# Designing a nanobody against HigA

The target is the bacterial killer suppression protein HigA.

Target sequence: MKISFKTKKIENLCNKRDKAIRELGNDCSDKLQLRLSQLSSIEFLEDMKYGNPHPLKGNKKGQFSISLEGGFRLVFEAIKPIPKTSDNAIFWQKVTVINIVFIGDYHE

Starting nanobody, numbered sequentially along its chain: DVQLVESGGGLVQPGGSLRLSCAASGRTSSLYKIGWFRQAPGKEREFIGAINLYYGYAYYALSEYGRFTISRDNSKNTLYLQMNSLRPEDTAVYYCAAEDDDSDDDDDDDYYWGQGTLVTVSS

A model of the two together, with the target as the first chain:
């Protein structure tokens, strides 16, 4: 899949090991790298088999969540071209391009 | 010290394809990412995408969504930019850039830059 980052802070967390360890801890940092490698190696989001991948609801509608460590999540949105169902909803299964928008615990 | 040399630029028709190369040499072991930027005449330099050298995944600017692909030949220390379905608005100087591993950055800008290679998309 093609991956982008919403902010420089998110990009640095994903790309700079020392920063990820300071912000997330060792285990969550390792899980973040595993998730990014898994996502980058697949073509379609439907092929992501790990981390309880699921779309979010309510005030986070249009976002998608994958588990890291504990309560921490990797959250992203789909990027153009966005595949749609006949009901004009996001067809997440066939998404090929994502933008990472949040890394943290959104249960707070 | 790191030296970056871009190649493969030229004139191409709309709808065509072009593959750019960036050869990295010197003290490359301290780099954690290498990527592509472009600058059209009269515009600011624009990030295209990069490869993380530790984990090997590529990532892209938000505006890039399917025509450009970044890859690397580990054996030759060479970065590639494959550009498909080229449009006149892709006309720019394309730069290779690399960044050192920097553990204390808030807005880290320690880029090494190549001289650029010109891509012209015109009929």
């Amino acid at each position: 899949m093609k991956i982008s980052f919403k902010t420089k802070k998110i990009e640095n967390l994903c790309n700079k090991r020392d920063k990820a360890i300071r912000e997330l801890g060792n285990d969550c940092s390792d899980k973040l790298q595993l998730r990014l490698s898994q996502l980058s190696s697949i073509e379609f989001l439907e092929d992501m088999k790990y981390g309880n991948p699921h779309p979010l609801k309510g005030n986070k509608k249009g976002q998608f969540s994958i588990s890291l460590e504990g309560g921490f999540r990797l959250v992203f949105e789909a990027i153009k071209p966005i595949p749609k169902t006949s009901d004009n909803a996001i067809f997440w299964q066939k998404v090929t391009v994502i933008n990472i928008v949040f890394i943290g615990d959104y249960h707070e | 010290d790191v030296q970056l040399v871009e190649s493969g630029g030229g004139l191409v028709q709309p709808g065509g394809s072009l593959r750019l190369s960036c050869a990295a040499s010197g003290r490359t072991s301290s780099l954690y990412k290498i990527g592509w930027f472009r600058q059209a005449p009269g515009k600011e330099r624009e990030f295209i995408g990069a490869i993380n050298l530790y984990y090997g995944y590529a990532y892209y600017a938000l505006s890039e969504y399917g025509r450009f692909t970044i890859s690397r030949d580990n054996s030759k220390n060479t970065l590639y930019l494959q550009m498909n379905s080229l449009r006149p608005e892709d006309t720019a100087v394309y730069y290779c850039a690399a960044e050192d591993d920097d553990s204390d950055d808030d807005d880290d800008d320690d880029y090494y830059w190549g001289q650029g290679t010109l891509v012209t998309v015109s009929s």

All structures and binding outcomes here are computer predictions, not measurements.

## Candidate 1

Problem: The binder's Y55, in CDR2, rests against target Q33, and its D105, in CDR3, hydrogen-bonds to target N12. What does Y55W + D105S do?

Solution: The candidate is predicted to bind far worse than the start. It cannot be placed reliably on HigA, so no contacts explain the drop, and neither swap can be singled out.

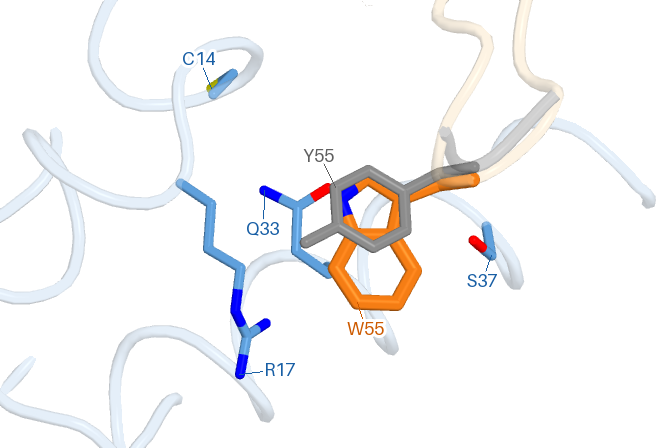
Y55W near target C14, R17, Q33 and S37, with the old side chain gray, the new one orange and target residues blue. Each close-up shows one of several predicted models, with close polar atoms joined by dashes; only those that persist from model to model count as bonds in the text.

## Candidate 2

Problem: How does Y55W fare alone, enlarging the starting binder's ring beside target Q33?

Solution: It ranks lower, and the start remains the current lead. The pose is again uncertain, though tryptophan may be too bulky for this spot.

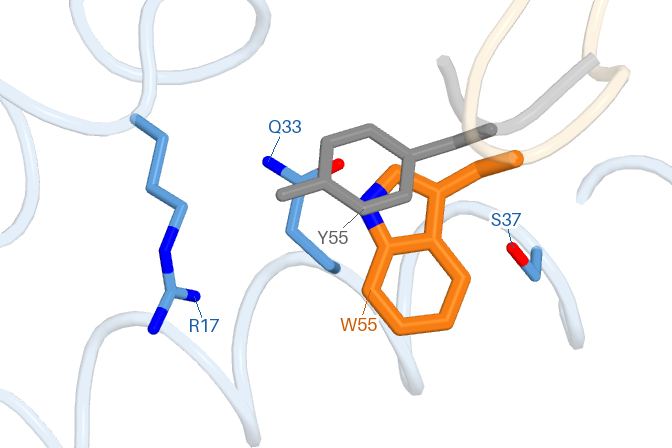
Y55W beside target R17, Q33 and S37.

## Candidate 3

Problem: In CDR3, binder E99 forms a salt bridge with target K16, while D105 bonds to target N12. What follows when E99A + D105S removes both charges?

Solution: The modelled interface improves greatly, and both swaps are carried forward. Binder A99 has no stable partner, S105 only grazes target K16, and Y65 leaves target K80, but binder D106 gains a salt bridge with target K19. Thinning the charge on this very acidic loop may let its remaining aspartates settle better, although neither swap can be credited alone.

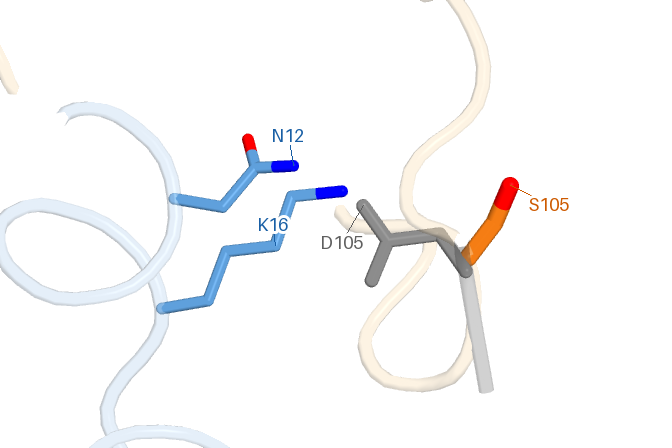
D105S with target N12 and K16.

## Candidate 4

Problem: Binder Y54, in CDR2, makes no lasting contact with HigA. Does Y54N matter?

Solution: The ranking hardly moves, so the current lead stays. N54 also lacks a partner, which suggests that the ring is dispensable. Elsewhere, binder Y59 gains a hydrogen bond to target N15, and Y65 returns to target K80.

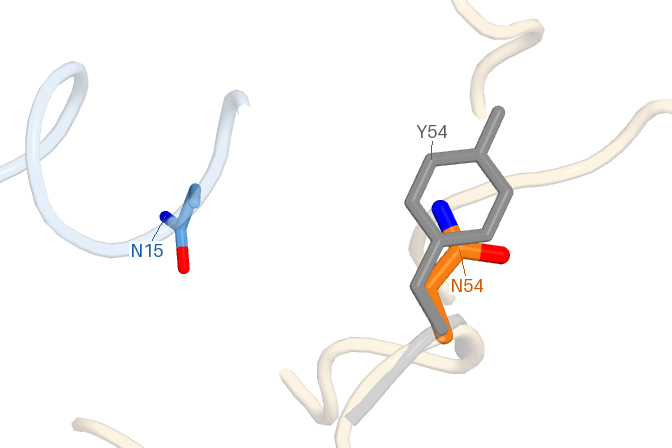
Y54N near target N15.

## Candidate 5

Problem: Binder D106, in CDR3, pairs with target K19. What is the effect of D106P?

Solution: The modelled interface deteriorates, and the swap is dropped. The proline backbone hydrogen-bonds to target N12, and binder Y59 bonds to target N15. These gains apparently cannot replace the salt bridge, and proline may also constrain the loop.

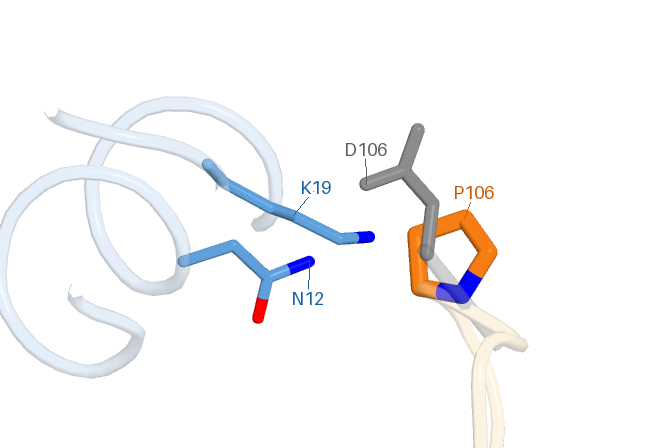
D106P with target N12 and K19.

## Candidate 6

Problem: Binder D109, also in CDR3, forms a salt bridge with target K8. How does D109Q compare?

Solution: It is predicted to bind worse than the current lead. Q109 merely brushes target K16, though binder Y65 regains target K80. A neutral amide is probably a poor substitute for a negative charge facing lysine.

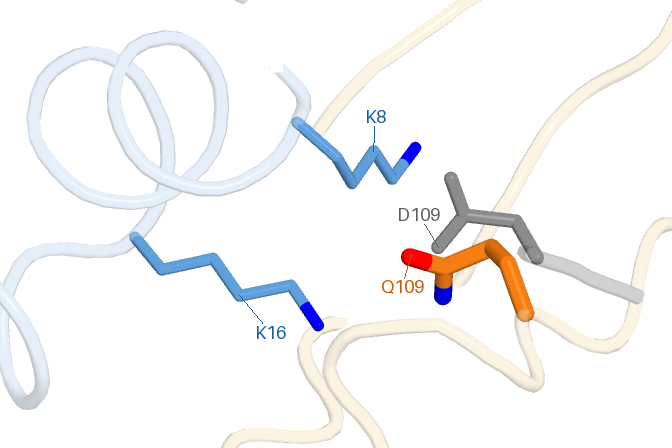
D109Q with target K8 and K16.

## Candidate 7

Problem: Y54F + Y55F removes the hydroxyls from binder Y54, which has no steady partner, and Y55, which lies against target Q33. What happens?

Solution: The pair ranks far lower and is discarded. F55 still meets target Q33, F54 skims target R17, and binder D101 now sits near the similarly charged target D18. That repulsion or the lost polarity could be responsible. The tolerance of Y54N casts some suspicion on position 55, but neither phenylalanine is tested alone.

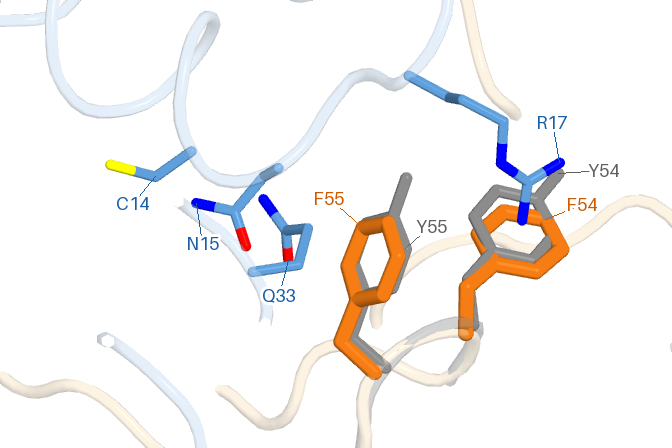
Y54F + Y55F with target C14, N15, R17 and Q33.

## Candidate 8

Problem: Binder Y32, in CDR1, lies against target N15 and K16. What does Y32L change?

Solution: Predicted binding is far worse, so tyrosine stays. Leucine holds neither contact, probably because it lacks the ring's reach and flat face. New contacts from binder Y57, Y59 and T69 to target C14, N15 and K2, respectively, do not compensate.

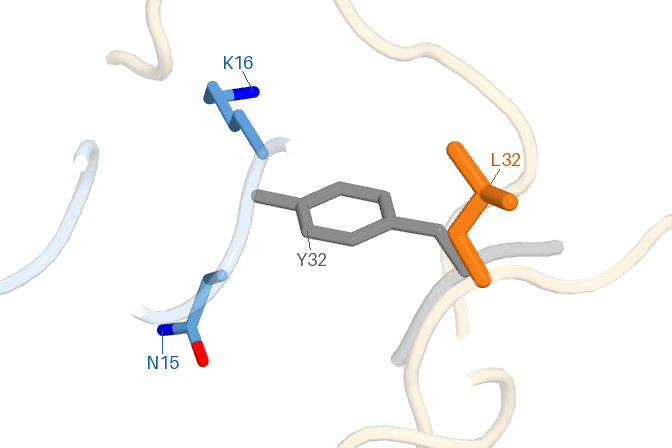
Y32L with target N15 and K16.

## Candidate 9

Problem: Binder Y57, in CDR2, touches target L36 and hydrogen-bonds to target N15 and the C14 backbone. How does Y57W fare?

Solution: It is predicted to bind better and becomes the current lead. W57 nestles against target F5, C14, N15 and L36 and hydrogen-bonds to target Q33, while binder Y65 recovers target K80. The larger indole likely covers this partly hydrophobic patch more fully while still offering a hydrogen-bond donor.

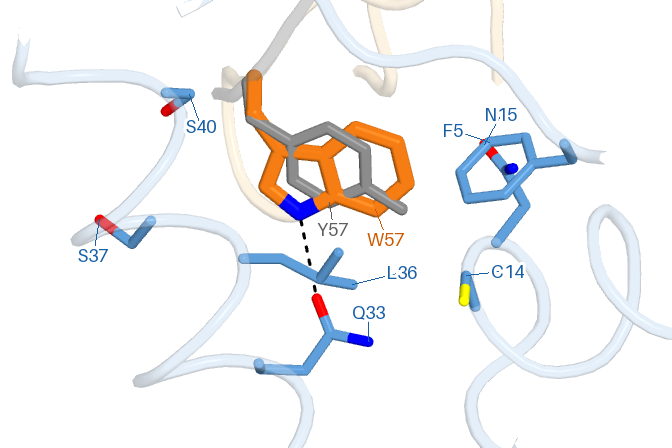
Y57W among target F5, C14, N15, Q33 and L36.

## Candidate 10

Problem: With W57 in place, binder Y55 still leans on target Q33. What does Y55W do in this setting?

Solution: The candidate ranks below the current lead. W55 reaches target N15 and R17 as well as Q33, so lost packing does not explain the result. The bigger ring may fit awkwardly despite touching more.

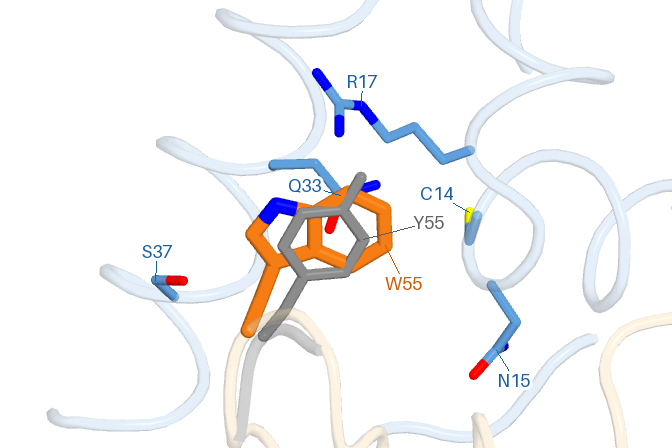
Y55W with target C14, N15, R17, Q33 and S37.

## Candidate 11

Problem: Binder D102, in CDR3, only grazes target K16. What comes of D102G?

Solution: Predicted binding is essentially unchanged, and the swap is not kept. Glycine has no stable contact, suggesting that the aspartate's glancing one contributes little.

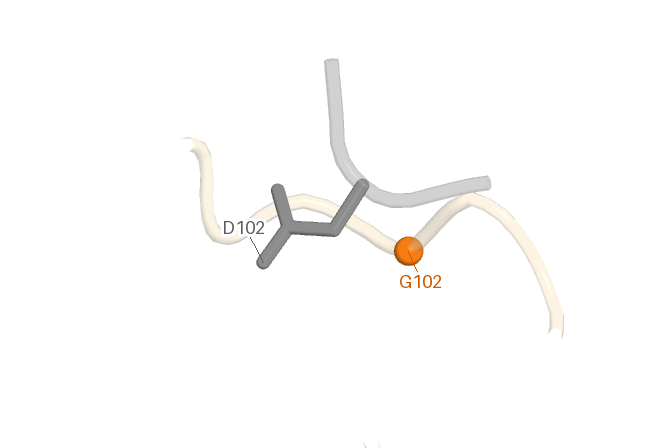
D102G, with the old binder overlaid on the new pose and no target residue close enough to draw.

## Candidate 12

Problem: In CDR2, binder G56 has no steady partner, and A58 lightly touches target I3. How does G56I + A58I turn out?

Solution: The modelled interface deteriorates, leaving the current lead in place. The backbones of I56 and I58 hydrogen-bond to target S37 and S40, respectively. However, binder Y32 loses target K16, binder K33 loses target E11, and binder N52 loses the target N15 backbone. The added branched bulk may shift the binder away from established contacts.

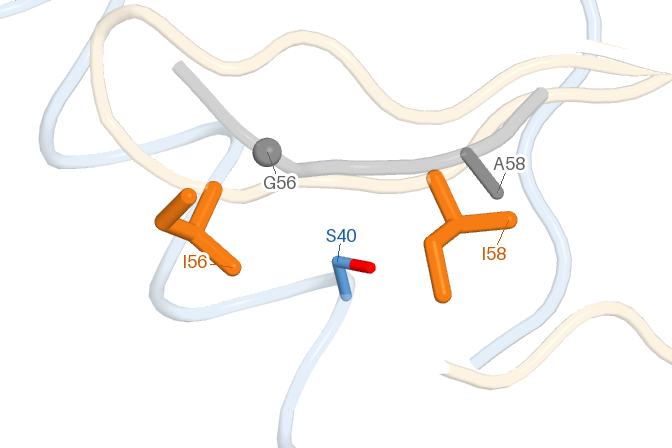
G56I + A58I with target S40.

## Candidate 13

Problem: Binder D104, in CDR3, has no consistent contact with HigA. What does D104T do?

Solution: It ranks about level with the current lead, which stays. Threonine finds no partner either, so this position probably does not need its charge.

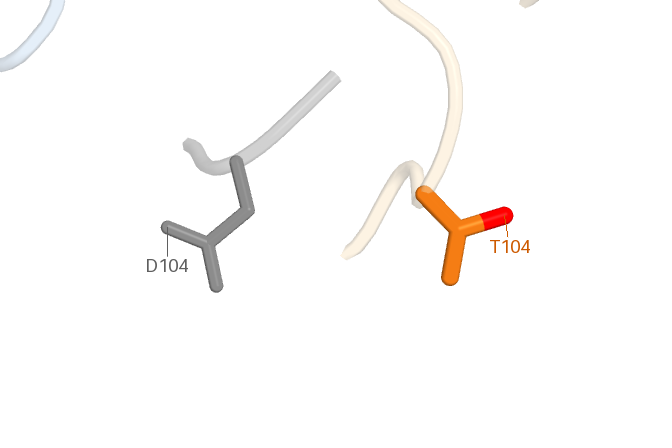
D104T, with the old binder superimposed on the new pose and no target residue near enough to show.

## Candidate 14

Problem: Binder Y55 touches target Q33, while W57 bonds to that residue and covers target F5, C14, N15 and L36. What if Y55W + W57Y exchanges the rings?

Solution: The exchange is predicted to bind far worse and is rejected. W55 touches and hydrogen-bonds to target Q33. Y57 meets target F5 and L36 and bonds to target N15 and the C14 backbone. Candidates 9 and 10 suggest that both swaps cost something: the placement of the larger ring matters.

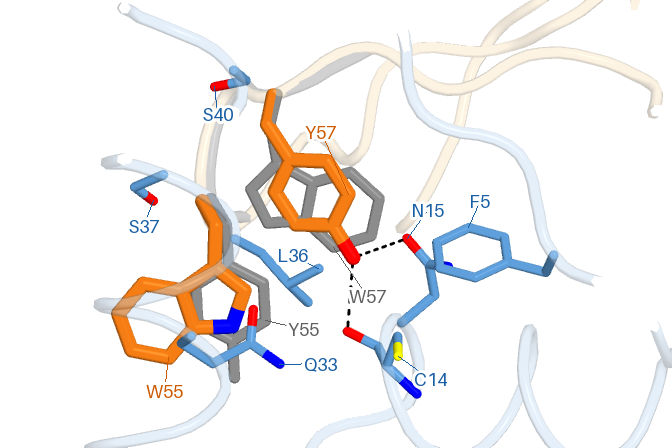
Y55W + W57Y among target F5, C14, N15, Q33 and L36.

## Candidate 15

Problem: Binder W57 covers the patch around target F5 and L36, whereas D104 has no regular partner. Where does W57Y + D104T rank?

Solution: Lower than the current lead. Y57 resumes its original contacts with target C14, N15 and L36, T104 stays unengaged, and binder Y59 loses its hydrogen bond to target E11. Since D104T alone is neutral, the smaller ring is the likely cause.

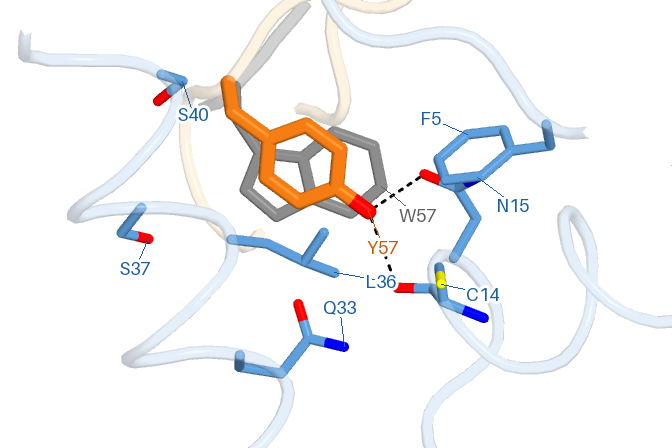
W57Y with target F5, C14, N15, Q33 and L36.

## Candidate 16

Problem: D106W puts a large aromatic in place of the binder aspartate that pairs with target K19. What results?

Solution: The modelled interface deteriorates sharply, so aspartate stays. W106 only brushes target K8 and E11, and binder D109 also loses its salt bridge with target K8. Together with D106P, this suggests that a small acidic residue here helps anchor CDR3.

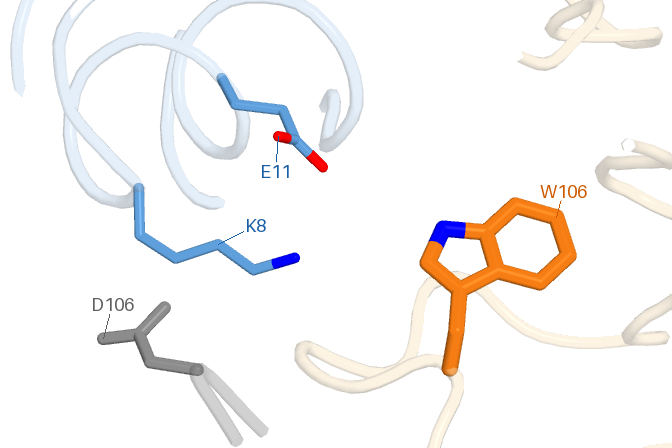
D106W near target K8 and E11, with the old binder overlaid on the new pose.

## Candidate 17

Problem: Binder K33, in CDR1, forms a salt bridge with target E11 but also lies near the positive target K8. How does K33T balance out?

Solution: It ranks lower and is set aside. T33 has no lasting contact, binder Y59 loses its bond to target E11, and binder D106 parts from target K19. The lysine's salt bridge seems to outweigh the nearby repulsion and may steady other contacts.

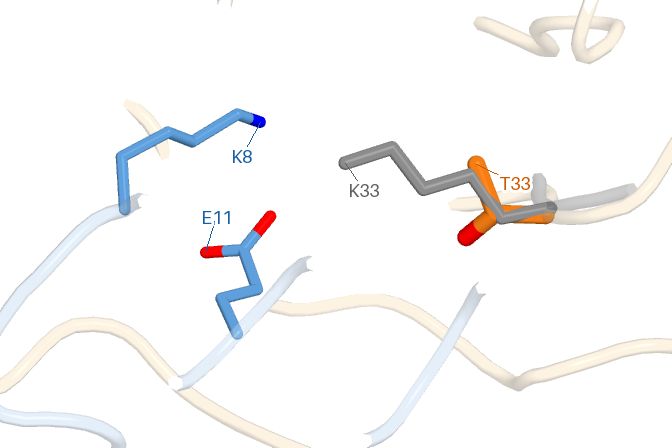
K33T with target K8 and E11.

## Candidate 18

Problem: Binder G56 has no stable contact, while W57 spans target F5, C14, N15 and L36 and bonds to target Q33. What does G56I + W57Y do?

Solution: Predicted binding is worse, and the current lead stands. I56 finds no partner, while Y57 touches target F5 and L36 and bonds to target C14 and N15, but not Q33. Losing the indole could account for the decline, and the isoleucine's own effect is unresolved.

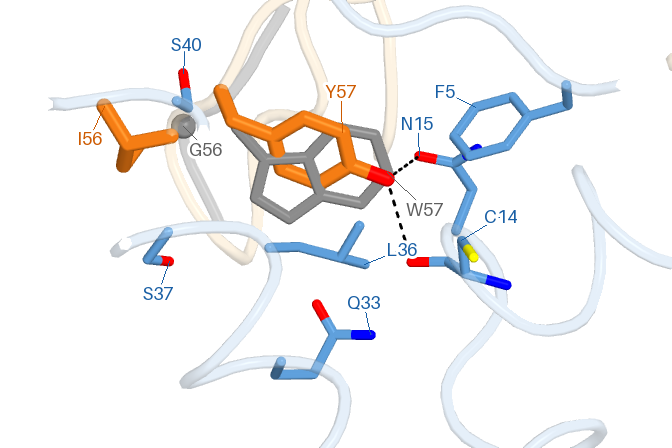
G56I + W57Y among target F5, C14, N15, Q33 and L36.

## The final design

The best design is candidate 9, carrying Y57W + E99A + D105S. It ranks far higher than the start, and its interface is predicted with confidence.

Final sequence: DVQLVESGGGLVQPGGSLRLSCAASGRTSSLYKIGWFRQAPGKEREFIGAINLYYGWAYYALSEYGRFTISRDNSKNTLYLQMNSLRPEDTAVYYCAAADDDSDSDDDDDYYWGQGTLVTVSS

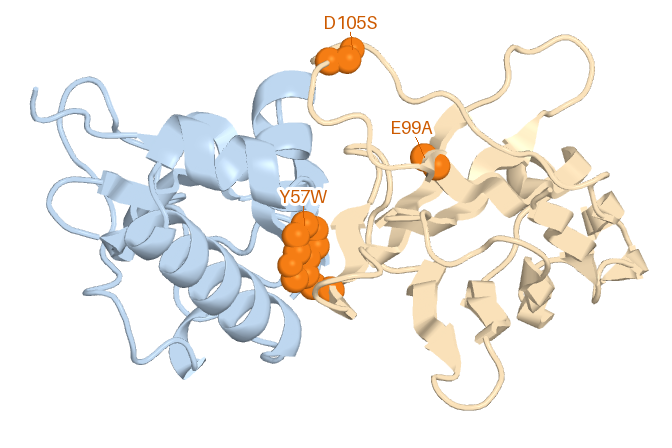
The final complex, with HigA pale blue, the binder pale orange and side chains that differ from the start as orange spheres.

## What HigA wants from a binder

The predictions favor particular aromatics: tryptophan at binder position 57 over target F5 and L36, tyrosine at 32 against target N15 and K16, and tyrosine at 55 beside target Q33. They also favor complementary charges, with binder K33 facing target E11, D106 facing target K19, and D109 facing target K8 and K16.

Other modelled contacts are untested by swaps. Binder N52 and Y59 hydrogen-bond to target N15 and E11, respectively, while framework residues Y60, L62, Y65, G66 and F68 meet the target surface formed by K2, I3, I79, K80 and N99.

Not every acid in CDR3 is needed: binder positions 102 and 104 each tolerate a neutral residue, and neutralizing 99 and 105 together is favored. The predictions argue against removing the charges at binder 33, 106 or 109, shrinking 32 or 57, enlarging 55, placing phenylalanine at both 54 and 55, or placing isoleucine at both 56 and 58.